Side-chain swaps in an antibody Fv against an Nlp family transcriptional regulator

The binder covers a surface formed by short helical stretches, the adjoining loops and the N-terminus of its target, an Nlp family transcriptional regulator from Hyphomicrobiales. The sequence used may be a single domain of that protein.

Target sequence: MHEADILAAVRKSDFRFLPAIAQRYGVTDVALRASFKRPQLRAEKAISKALKIPLHILWPERWSPTGERLVRRGRTAKRAA

Starting Fv: VH: QVQLVQSGAEVKKPGSSVKVSCKASGYNFRYGTIEWVRQAPGQGLEWMGIINPIYGKTDYNQRFKGRVTITADESTSTAYMELSSLRSEDTAVYYCARMYYLADEYESLWGQGTLVTVSS VL: DIVMTQTPLSLSVTPGQPASISCRSSQSLLSLLGGSKLHWYLQKPGQSPQLLIYEVSNRASGVPDRFSGSGSGTDFTLKISRVEAEDVGVYYCMQFLQFPKTFGQGTKLEIK

Predicted structure:
């Protein structure tokens, strides 16, 4: 999903803004904001839980439909089927 | 309530096609995947394929050799599975299912099943 | 394709007794993030399959704690500490590491 669409979904959720998600799931606001630009494993999971949107829907280039992590810091992961 | 409701039982002749529908309700269809699994009488479960409606992405079990086509209509929140060139071995109950992970939890919701009988 | 092999294919158990079902994969189910990509399903008579255990050892919502799962890599076990009449049905393991997803043959549990 595009960053703007994710942020709109956050605004429409019961959380309404990123700091509420950070508090609820024990992640930093900085990590949540960074997740829109680069892979941030814990922040991505927090956003997925908060929005009730699967990880592979939010970030199809980072997550396979089977839940495999497709990207890793400093290397390229093999894309899953 | 989240529900998957499938179309009714069908009787088909060999060589024909069948198209089973799966209407989803109670969640945003755009943000979920639909998978198809079949079960021949007295047999185990066989995964057929998956569709991701938001991206239109499909993956199929190659065992079916292109006989399966899975589609989705966001306007009606309905997924379809079409199986062509039917054989008697295709007699089975066909399930649609919403099987996905949501962060650290996996969810599974299955339709009621659709019996497709292929007989000459 | 990853082949999933279940043993036994059939169990007949007196109520209150334990049951154990084995599932073996033809290749490792270990994901890059750790953990193994295996679910257990129960199909009760006349019903659709339902998720019982996800990712080897995690009980799905509403599943009693008498159900437990263990294993890793290629060998997995589902245990029922005390079988009850409502546990009758066919148990399937399923790998979801790669497509196509594949199921074991099923293990039919019956009550004596």
């Amino acid at each position: 999903m595009h960053e703007a669409d994710i942020l709109a979904a956050v605004r429409k959720s019961d959380f309404r803004f990123l700091p509420a998600i950070a508090q609820r799931y024990g992640v930093t606001d900085v990590a949540l904001r960074a997740s829109f630009k680069r892979p941030q494993l814990r922040a991505e999971k927090a956003i997925s839980k908060a929005l009730k949107i699967p990880l592979h829907i939010l970030w199809p280039e980072r997550w396979s439909p089977t839940g495999e992590r497709l990207v890793r810091r400093g290397r390229t992961a093999k894309r899953a089927a | 309530q989240v529900q998957l409701v499938q179309s009714g039982a069908e009787v088909k002749k060999p060589g024909s096609s069948v198209k089973v529908s799966c209407k989803a309700s109670g969640y945003n269809f755009r943000y979920g995947t639909i998978e198809w699994v079949r079960q021949a009488p007295g047999q185990g479960l066989e995964w057929m394929g998956i569709i991701n409606p938001i991206y239109g992405k499909t993956d199929y079990n190659q065992r079916f050799k292109g006989r399966v086509t899975i589609t989705a209509d966001e306007s009606t929140s309905t997924a379809y599975m079409e199986l062509s060139s039917l054989r008697s071995e295709d007699t089975a109950v066909y399930y649609c299912a919403r099987m996905y992970y949501l962060a650290d939890e996996y969810e599974s919701l299955w339709g009621q099943g659709t019996l497709v009988t292929v007989s000459s | 394709d990853i082949v999933m092999t279940q043993t036994p294919l059939s169990l007949s158990v007196t109520p209150g007794q334990p049951a154990s079902i084995s599932c073996r994969s033809s290749q490792s189910l270990l994901s890059l993030l750790g953990g193994s990509k295996l679910h257990w399903y129960l199909q009760k008579p006349g019903q659709s399959p339902q998720l019982l255990i996800y990712e080897v050892s995690n009980r799905a919502s509403g599943v009693p704690d008498r159900f437990s799962g263990s294993g890793s890599g290629t060998d997995f076990t589902l245990k029922i500490s005390r079988v009850e009449a409502e546990d009758v049905g066919v148990y399937y393991c399923m790998q979801f590491l790669q497509f196509p997803k594949t199921f074991g043959q099923g293990t039919k549990l019956e009550i004596k």

All structures and binding outcomes here come from computation, not measurement. Binder residues carry the prefix H: for the heavy chain or L: for the light chain, and target residues have no prefix. Numbering runs sequentially along each chain and follows no antibody scheme. Each trial is made on, and compared with, the best design so far, called the template.

1. With H:Leu102 to Ser and L:Ser31 to His in place, the binder is predicted to bind far worse. In the template, H:Leu102 of CDR-H3 rests against target Lys52, Ile53 and Pro54, while L:Ser31 of CDR-L1 only grazes Glu68. The variant cannot be placed reliably on the target, so its contacts are unknown. A small polar serine would plausibly cover the nonpolar patch poorly, but this trial cannot separate the two swaps. Neither is kept.

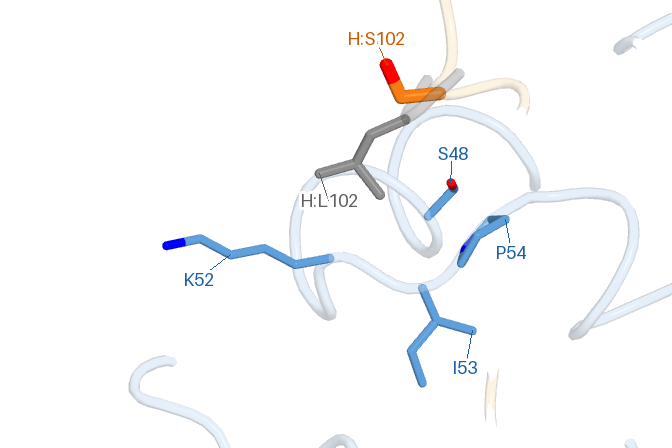
H:Leu102 to Ser, with the old side chain in gray, the new one in orange, and target Ser48, Lys52, Ile53 and Pro54 in blue. These views use one predicted model apiece and draw its polar contacts as dashes; the discussion ignores those that don't recur across predictions.

2. H:Leu102 to Ile improves predicted affinity. Isoleucine meets the same Lys52, Ile53 and Pro54, but the loop around it engages differently. The backbone of H:Ala103 gains a hydrogen bond to Ser48, H:Asp104 settles against Lys45, and H:Glu105 takes over the salt bridge to Lys49 from H:Asp104, while H:Tyr101 leaves Leu55. Branching closer to the backbone may seat CDR-H3 better while preserving the nonpolar contact. This variant becomes the template.

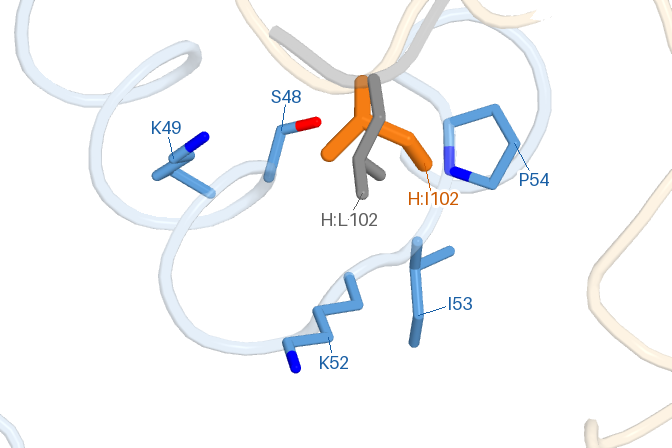
H:Leu102 to Ile, with target Ser48, Lys49, Lys52, Ile53 and Pro54.

3. Consider L:Ser31 to His alone. It leaves modelled binding about the same. Histidine lies more fully against Glu68 than serine does, and L:Lys37 also reaches that residue. Against this, the L:Leu32 backbone loses its hydrogen bond to Glu68, H:Glu105 its salt bridge to Lys49, and L:Phe99 its contact with Pro65. The swap is not kept, but its tolerance suggests that H:Ser102 is the main liability in trial 1.

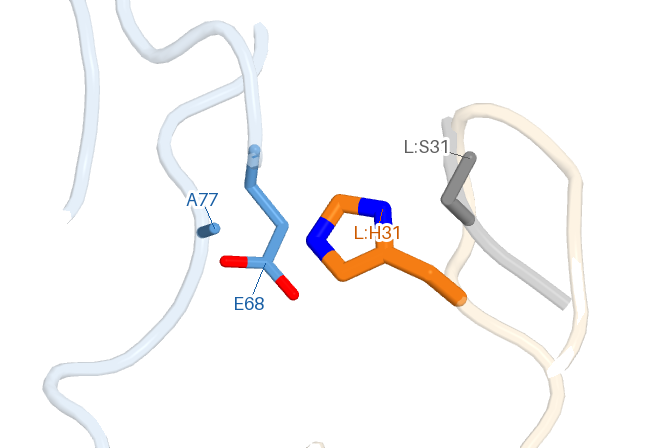
L:Ser31 to His, with target Glu68 and Ala77.

4. Once H:Tyr55 is changed to Leu, the binder is expected to grip far more loosely than the template does. This CDR-H2 tyrosine lies against Ile57 and Pro60 and hydrogen bonds to the backbone of Met1 and Ile57. No dependable bound arrangement emerges for the variant. Leucine remains hydrophobic but has neither the flat ring nor the hydroxyl, which probably accounts for the loss. Tyrosine stays.

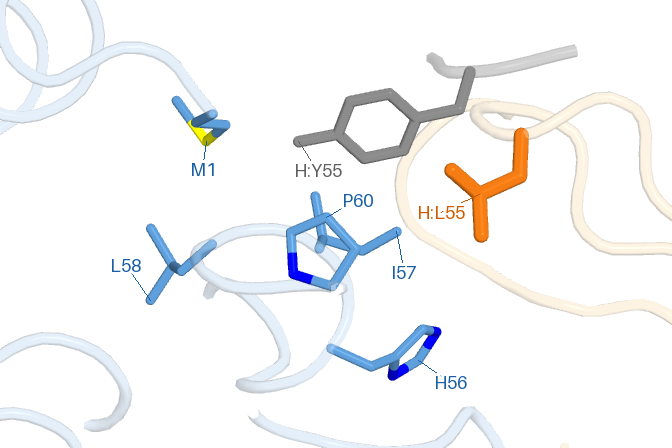
H:Tyr55 to Leu, with target Met1, His56, Ile57, Leu58 and Pro60.

5. With H:Tyr55 to Met in place, predicted binding is far worse. The position of the binder on the target is again uncertain. Methionine is longer and more flexible than leucine, but it cannot reproduce the hydrogen bonds of tyrosine to Met1 and Ile57. Nonpolar reach alone appears insufficient here, and the template is unchanged.

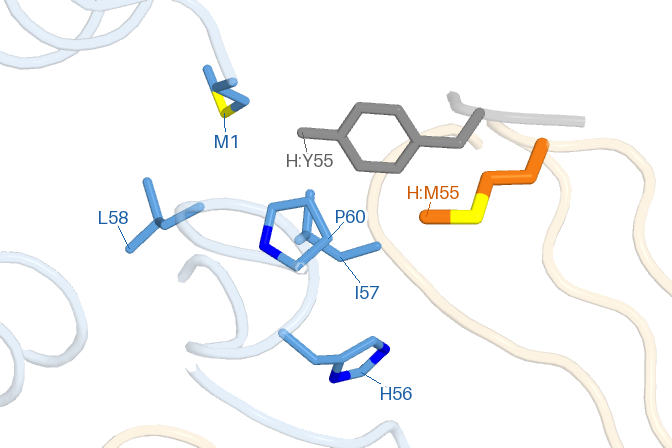
H:Tyr55 to Met, with target Met1, His56, Ile57, Leu58 and Pro60.

6. H:Tyr100 to Asp leaves predicted affinity about as it is. At this CDR-H3 position, aspartate keeps the contacts of tyrosine with Pro54 and His56 and adds a hydrogen bond to His56. Elsewhere, L:Ser31 gains a hydrogen bond to Glu68, while H:Asp104 loses its packing against Lys45 and H:Glu105 its salt bridge to Lys49. The gains and losses may cancel, and the ring seems dispensable. The swap is not carried forward.

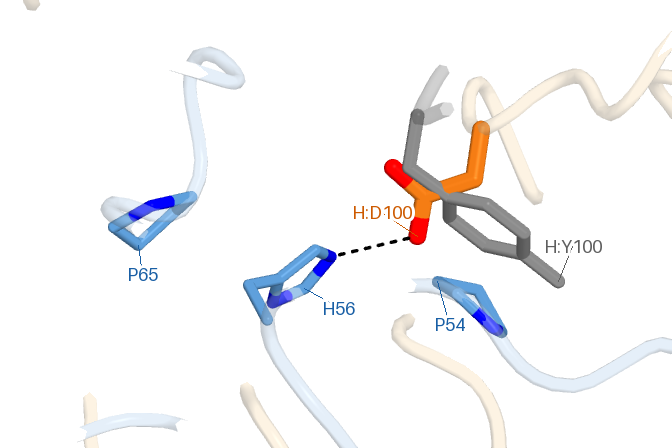
H:Tyr100 to Asp, with target Pro54, His56 and Pro65.

7. Consider H:Asn52 to Met. It helps modelled binding. The CDR-H2 asparagine only brushes His56 and Ile57, whereas methionine lies against both and extends to Pro65. L:Lys37 also gains a salt bridge to Glu68. A longer, nonpolar side chain plausibly fills space that the short amide leaves open beside these largely hydrophobic neighbors. H:Met52 joins the template.

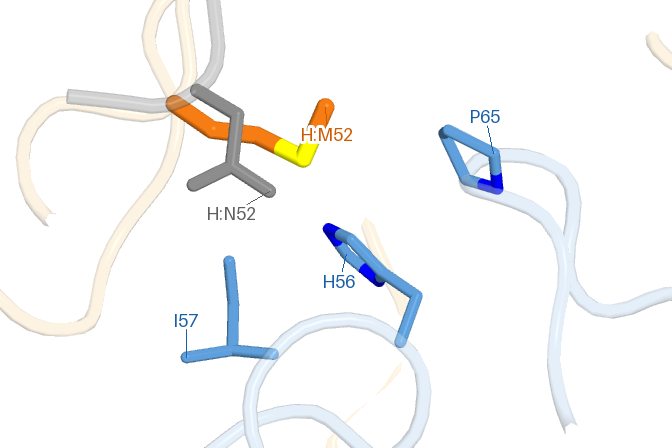
H:Asn52 to Met, with target His56, Ile57 and Pro65.

8. Once H:Gly32 to Ser and L:Leu33 to Met are made, the binder is expected to grip more tightly than the template does. In CDR-H1, serine remains at the fringe of Ile57, like glycine. In CDR-L1, methionine meets Trp63 and Arg69, like leucine. L:Lys37 trades its salt bridge to Glu68 for a hydrogen bond to the Thr66 backbone, while H:Tyr100 leaves His56 and L:Phe99 leaves Thr66. Serine might stiffen its loop, or methionine might fit more closely, but the contacts do not settle which matters. Both are carried forward.

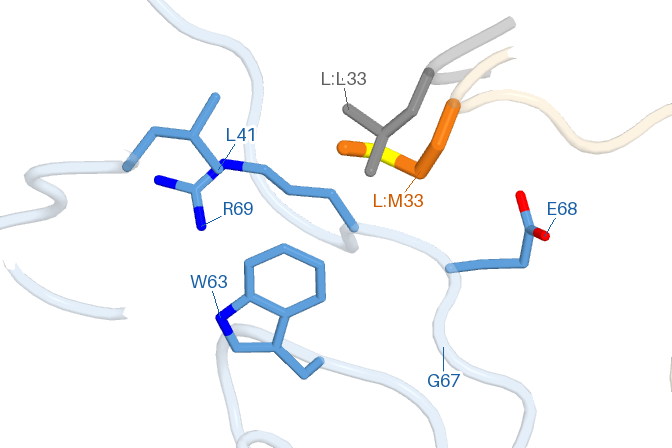
L:Leu33 to Met, with target Leu41, Trp63, Gly67, Glu68 and Arg69.

9. With L:Leu32 to Tyr in place, the binder is predicted to bind worse. This CDR-L1 position keeps its backbone hydrogen bond to Glu68, and the new ring reaches Arg72. H:Tyr31 gains contact with Ile57, L:Phe99 returns to Thr66, and the L:Lys37 salt bridge re-forms. However, CDR-L3 loses both the packing of L:Phe96 and the backbone hydrogen bond of L:Leu97 at Thr66. Those losses may outweigh the gains, and leucine stays.

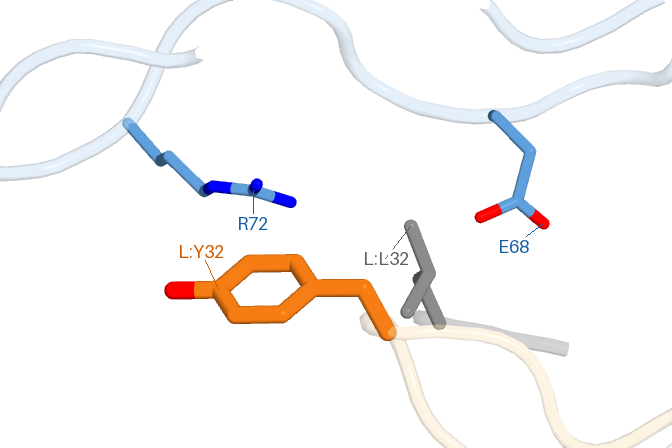
L:Leu32 to Tyr, with target Glu68 and Arg72.

10. H:Tyr55 to Asn greatly weakens predicted affinity. Asparagine makes no persistent contact with the target, so the links from this position to Met1, Ile57 and Pro60 disappear. Its amide can form hydrogen bonds but is probably too short to reach. Together with trials 4 and 5, this suggests that the site needs a broad ring and a polar tip in the same side chain. The template keeps tyrosine.

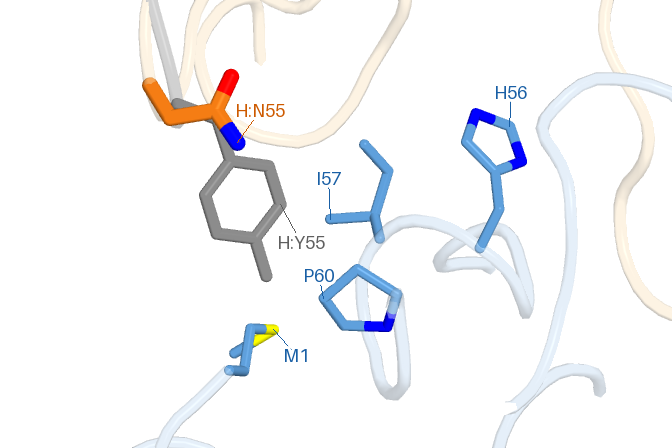
H:Tyr55 to Asn, with target Met1, His56, Ile57 and Pro60.

11. Consider H:Ile102 to Glu together with L:Ser31 to Tyr. The pair severely hurts modelled binding. Glutamate touches Leu55 in place of Lys52, Ile53 and Pro54, and H:Ala103 loses its hydrogen bond to Ser48. Tyrosine replaces the hydrogen bond to Glu68 with packing and bonds to the backbone of Gly67 and Arg69. Beside it, L:Leu32 loses its bond to Glu68 and L:Met33 leaves Trp63. A poor fit for polar residues at H:102 would agree with trial 1, but either swap could contribute. Neither is kept.

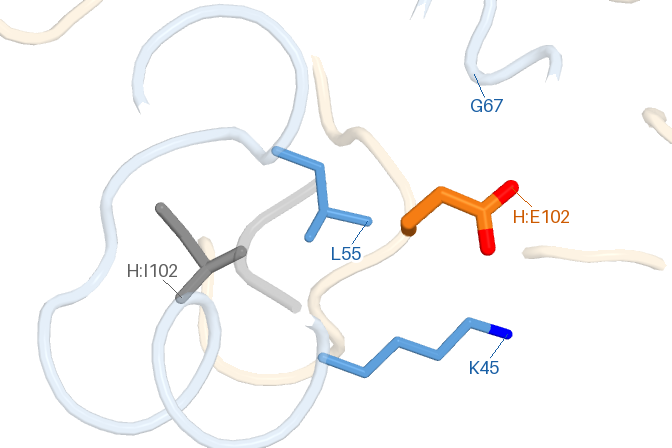
H:Ile102 to Glu, with the old binder overlaid on the new pose beside target Lys45, Leu55 and Gly67.

12. Once L:Met33 is changed to Tyr, the binder is expected to grip far more loosely than the template does. Tyrosine still meets Arg69 and adds a hydrogen bond to the Val71 backbone, but it gives up Trp63. Hydrogen bonds from L:Ser31 to Glu68 and from L:Lys37 and L:Leu97 to Thr66 also vanish, although the heavy chain gains packing at His56 and Ile57. The rigid ring probably cannot sit where leucine and methionine do, and so unsettles its neighbors. Methionine stays.

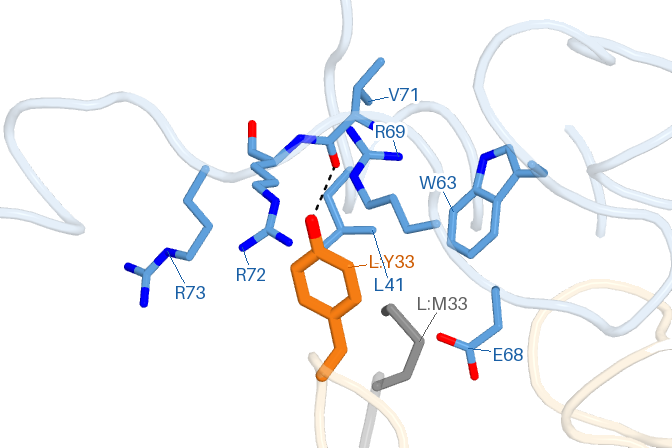
L:Met33 to Tyr, with target residues including Leu41, Trp63, Glu68, Arg69 and Val71.

13. With H:Ser32 to Ile in place, predicted binding is about the same. Isoleucine, like serine, makes only marginal contact with Ile57. H:Tyr31 gains packing against Ile57 and H:Tyr100 against His56, to which H:Thr33 now hydrogen bonds. In exchange, H:Ile102 leaves Ile53, and the hydrogen bonds from L:Leu32 to Glu68 and L:Lys37 to Thr66 are lost. The added bulk seems only to redistribute contacts, and serine is retained.

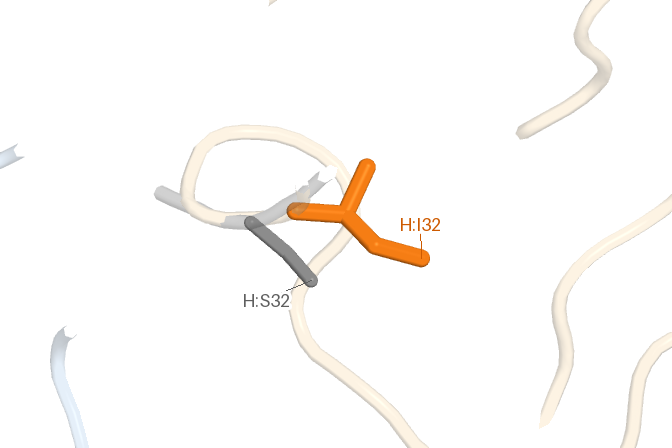
H:Ser32 to Ile, with no target residue near enough to be drawn.

14. L:Lys101 to Leu improves predicted affinity. The CDR-L3 lysine has no lasting contact with the target and leucine only skims Thr66, so direct contact explains little. The other gains lie in the heavy chain, where H:Tyr31 meets Ile57 and both H:Thr33 and H:Tyr100 meet His56, with nothing lost. Removing a charge near the junction of the two variable domains may help the loops settle. L:Leu101 joins the template.

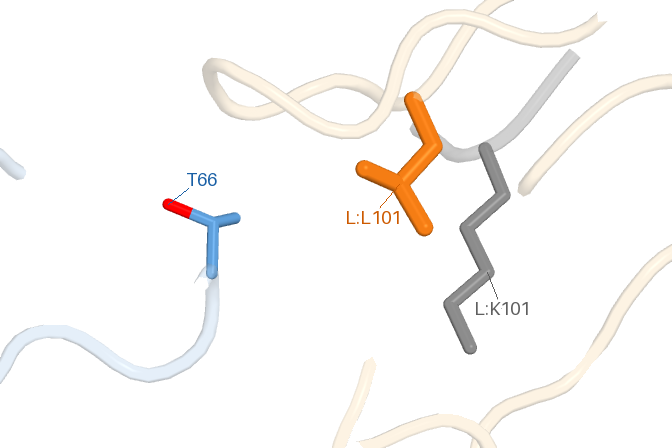
L:Lys101 to Leu, with target Thr66.

15. Consider H:Tyr100 to Gln. It makes no clear difference to modelled binding. Glutamine keeps the contact with Pro54 and drops the one with His56, and the rest of the interface holds. As in trial 6, a polar side chain that still reaches Pro54 appears adequate. The template is unchanged.

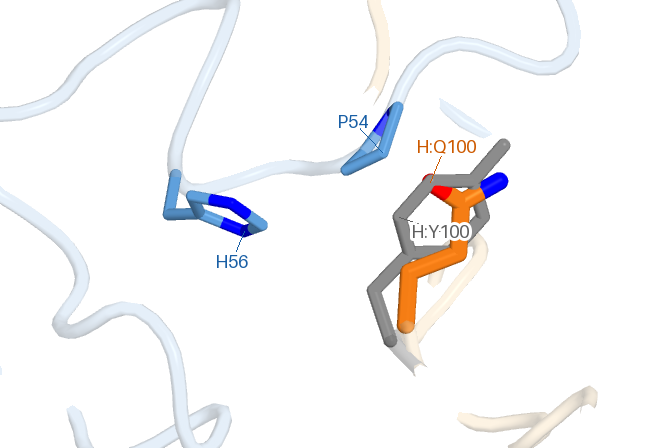
H:Tyr100 to Gln, with target Pro54 and His56.

16. Once L:Leu32 to Tyr is made on the present template, the binder is expected to grip about as tightly as before. The backbone hydrogen bond to Glu68 persists, and the ring lies against Arg69 and Arg72. Unlike in trial 9, the CDR-L3 contacts with Thr66 survive. The two templates differ only at L:101, so leucine there may make the ring easier to accommodate. The swap is not kept.

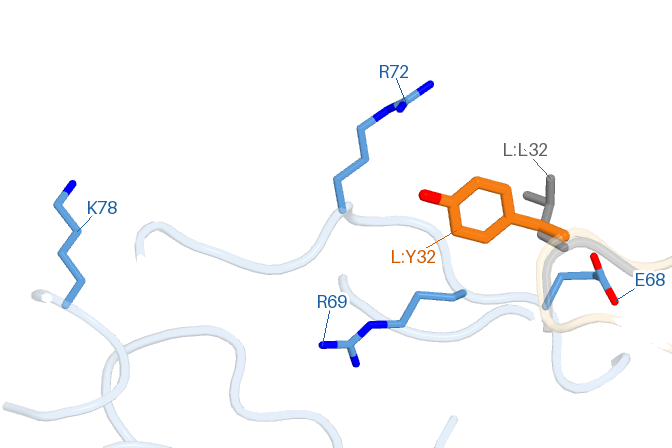
L:Leu32 to Tyr, with target Glu68, Arg69, Arg72 and Lys78.

17. With H:Tyr100 to Arg and L:Leu97 to Thr in place, the binder is predicted to bind about the same. Arginine retains Pro54 but not His56. Threonine loses the packing against Glu68 but keeps the hydrogen bond to Thr66, which comes from the binder backbone. L:Lys37 gains contact with Gly67, while H:Tyr31, H:Thr33 and H:Tyr101 lose theirs with Ile57, His56 and Thr66, respectively. Both positions seem tolerant, although opposing effects cannot be excluded. Neither swap is carried forward.

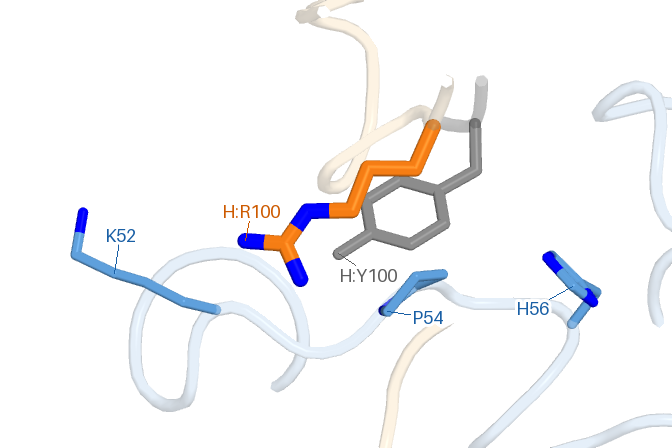
H:Tyr100 to Arg, with target Lys52, Pro54 and His56.

The best design overall is the variant from trial 14. It combines H:Gly32 to Ser, H:Asn52 to Met, H:Leu102 to Ile, L:Leu33 to Met and L:Lys101 to Leu. It is predicted to bind far better than the starting Fv, and its interface is modelled with confidence.

Final Fv: VH: QVQLVQSGAEVKKPGSSVKVSCKASGYNFRYSTIEWVRQAPGQGLEWMGIIMPIYGKTDYNQRFKGRVTITADESTSTAYMELSSLRSEDTAVYYCARMYYIADEYESLWGQGTLVTVSS VL: DIVMTQTPLSLSVTPGQPASISCRSSQSLLSLMGGSKLHWYLQKPGQSPQLLIYEVSNRASGVPDRFSGSGSGTDFTLKISRVEAEDVGVYYCMQFLQFPLTFGQGTKLEIK

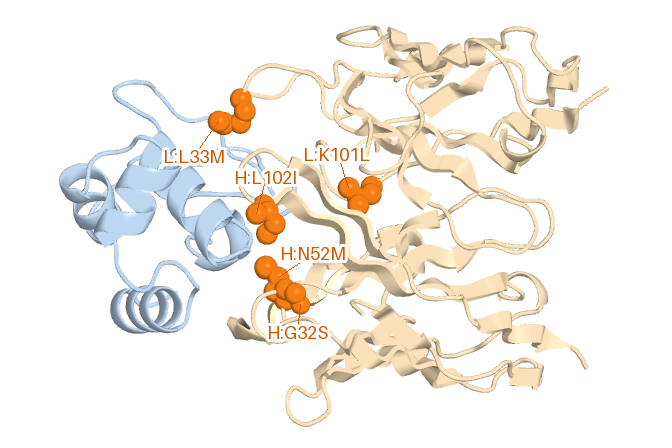
The whole final complex, with the target in pale blue, the binder in pale orange and the side chains that differ from the start as orange spheres.

The predictions favor a heavy chain that covers the target from Lys52 to Pro60 with closely fitting, largely nonpolar side chains. They call for tyrosine at H:55, which combines packing against Ile57 and Pro60 with hydrogen bonds to the target backbone. They prefer isoleucine to leucine at H:102, over Lys52, Ile53 and Pro54, and methionine to asparagine at H:52, beside Ile57. At the edge of this patch, the H:Ala103 backbone bonds to Ser48 and the acidic H:Asp104 pairs with Lys45.

On the light chain, the predictions favor a flexible nonpolar residue at L:33, where methionine lies against Leu41, Trp63 and Arg69, and leucine over lysine at L:101. The best design also holds Thr66 and Glu68 through polar contacts from L:Ser31, L:Lys37 and the backbones of L:Leu32 and L:Leu97. Position H:100 accepts aromatic, acidic, amide and basic side chains, and extra bulk at H:32 beyond serine, or at L:32, brings no predicted gain.

The predictions argue against leucine, methionine or asparagine at H:55, tyrosine at L:33 and, on the evidence of paired swaps only, polar or charged residues at H:102. New contacts toward Val71 and Arg72 appear to be a poor trade when they loosen the modelled hold on Trp63 or Thr66.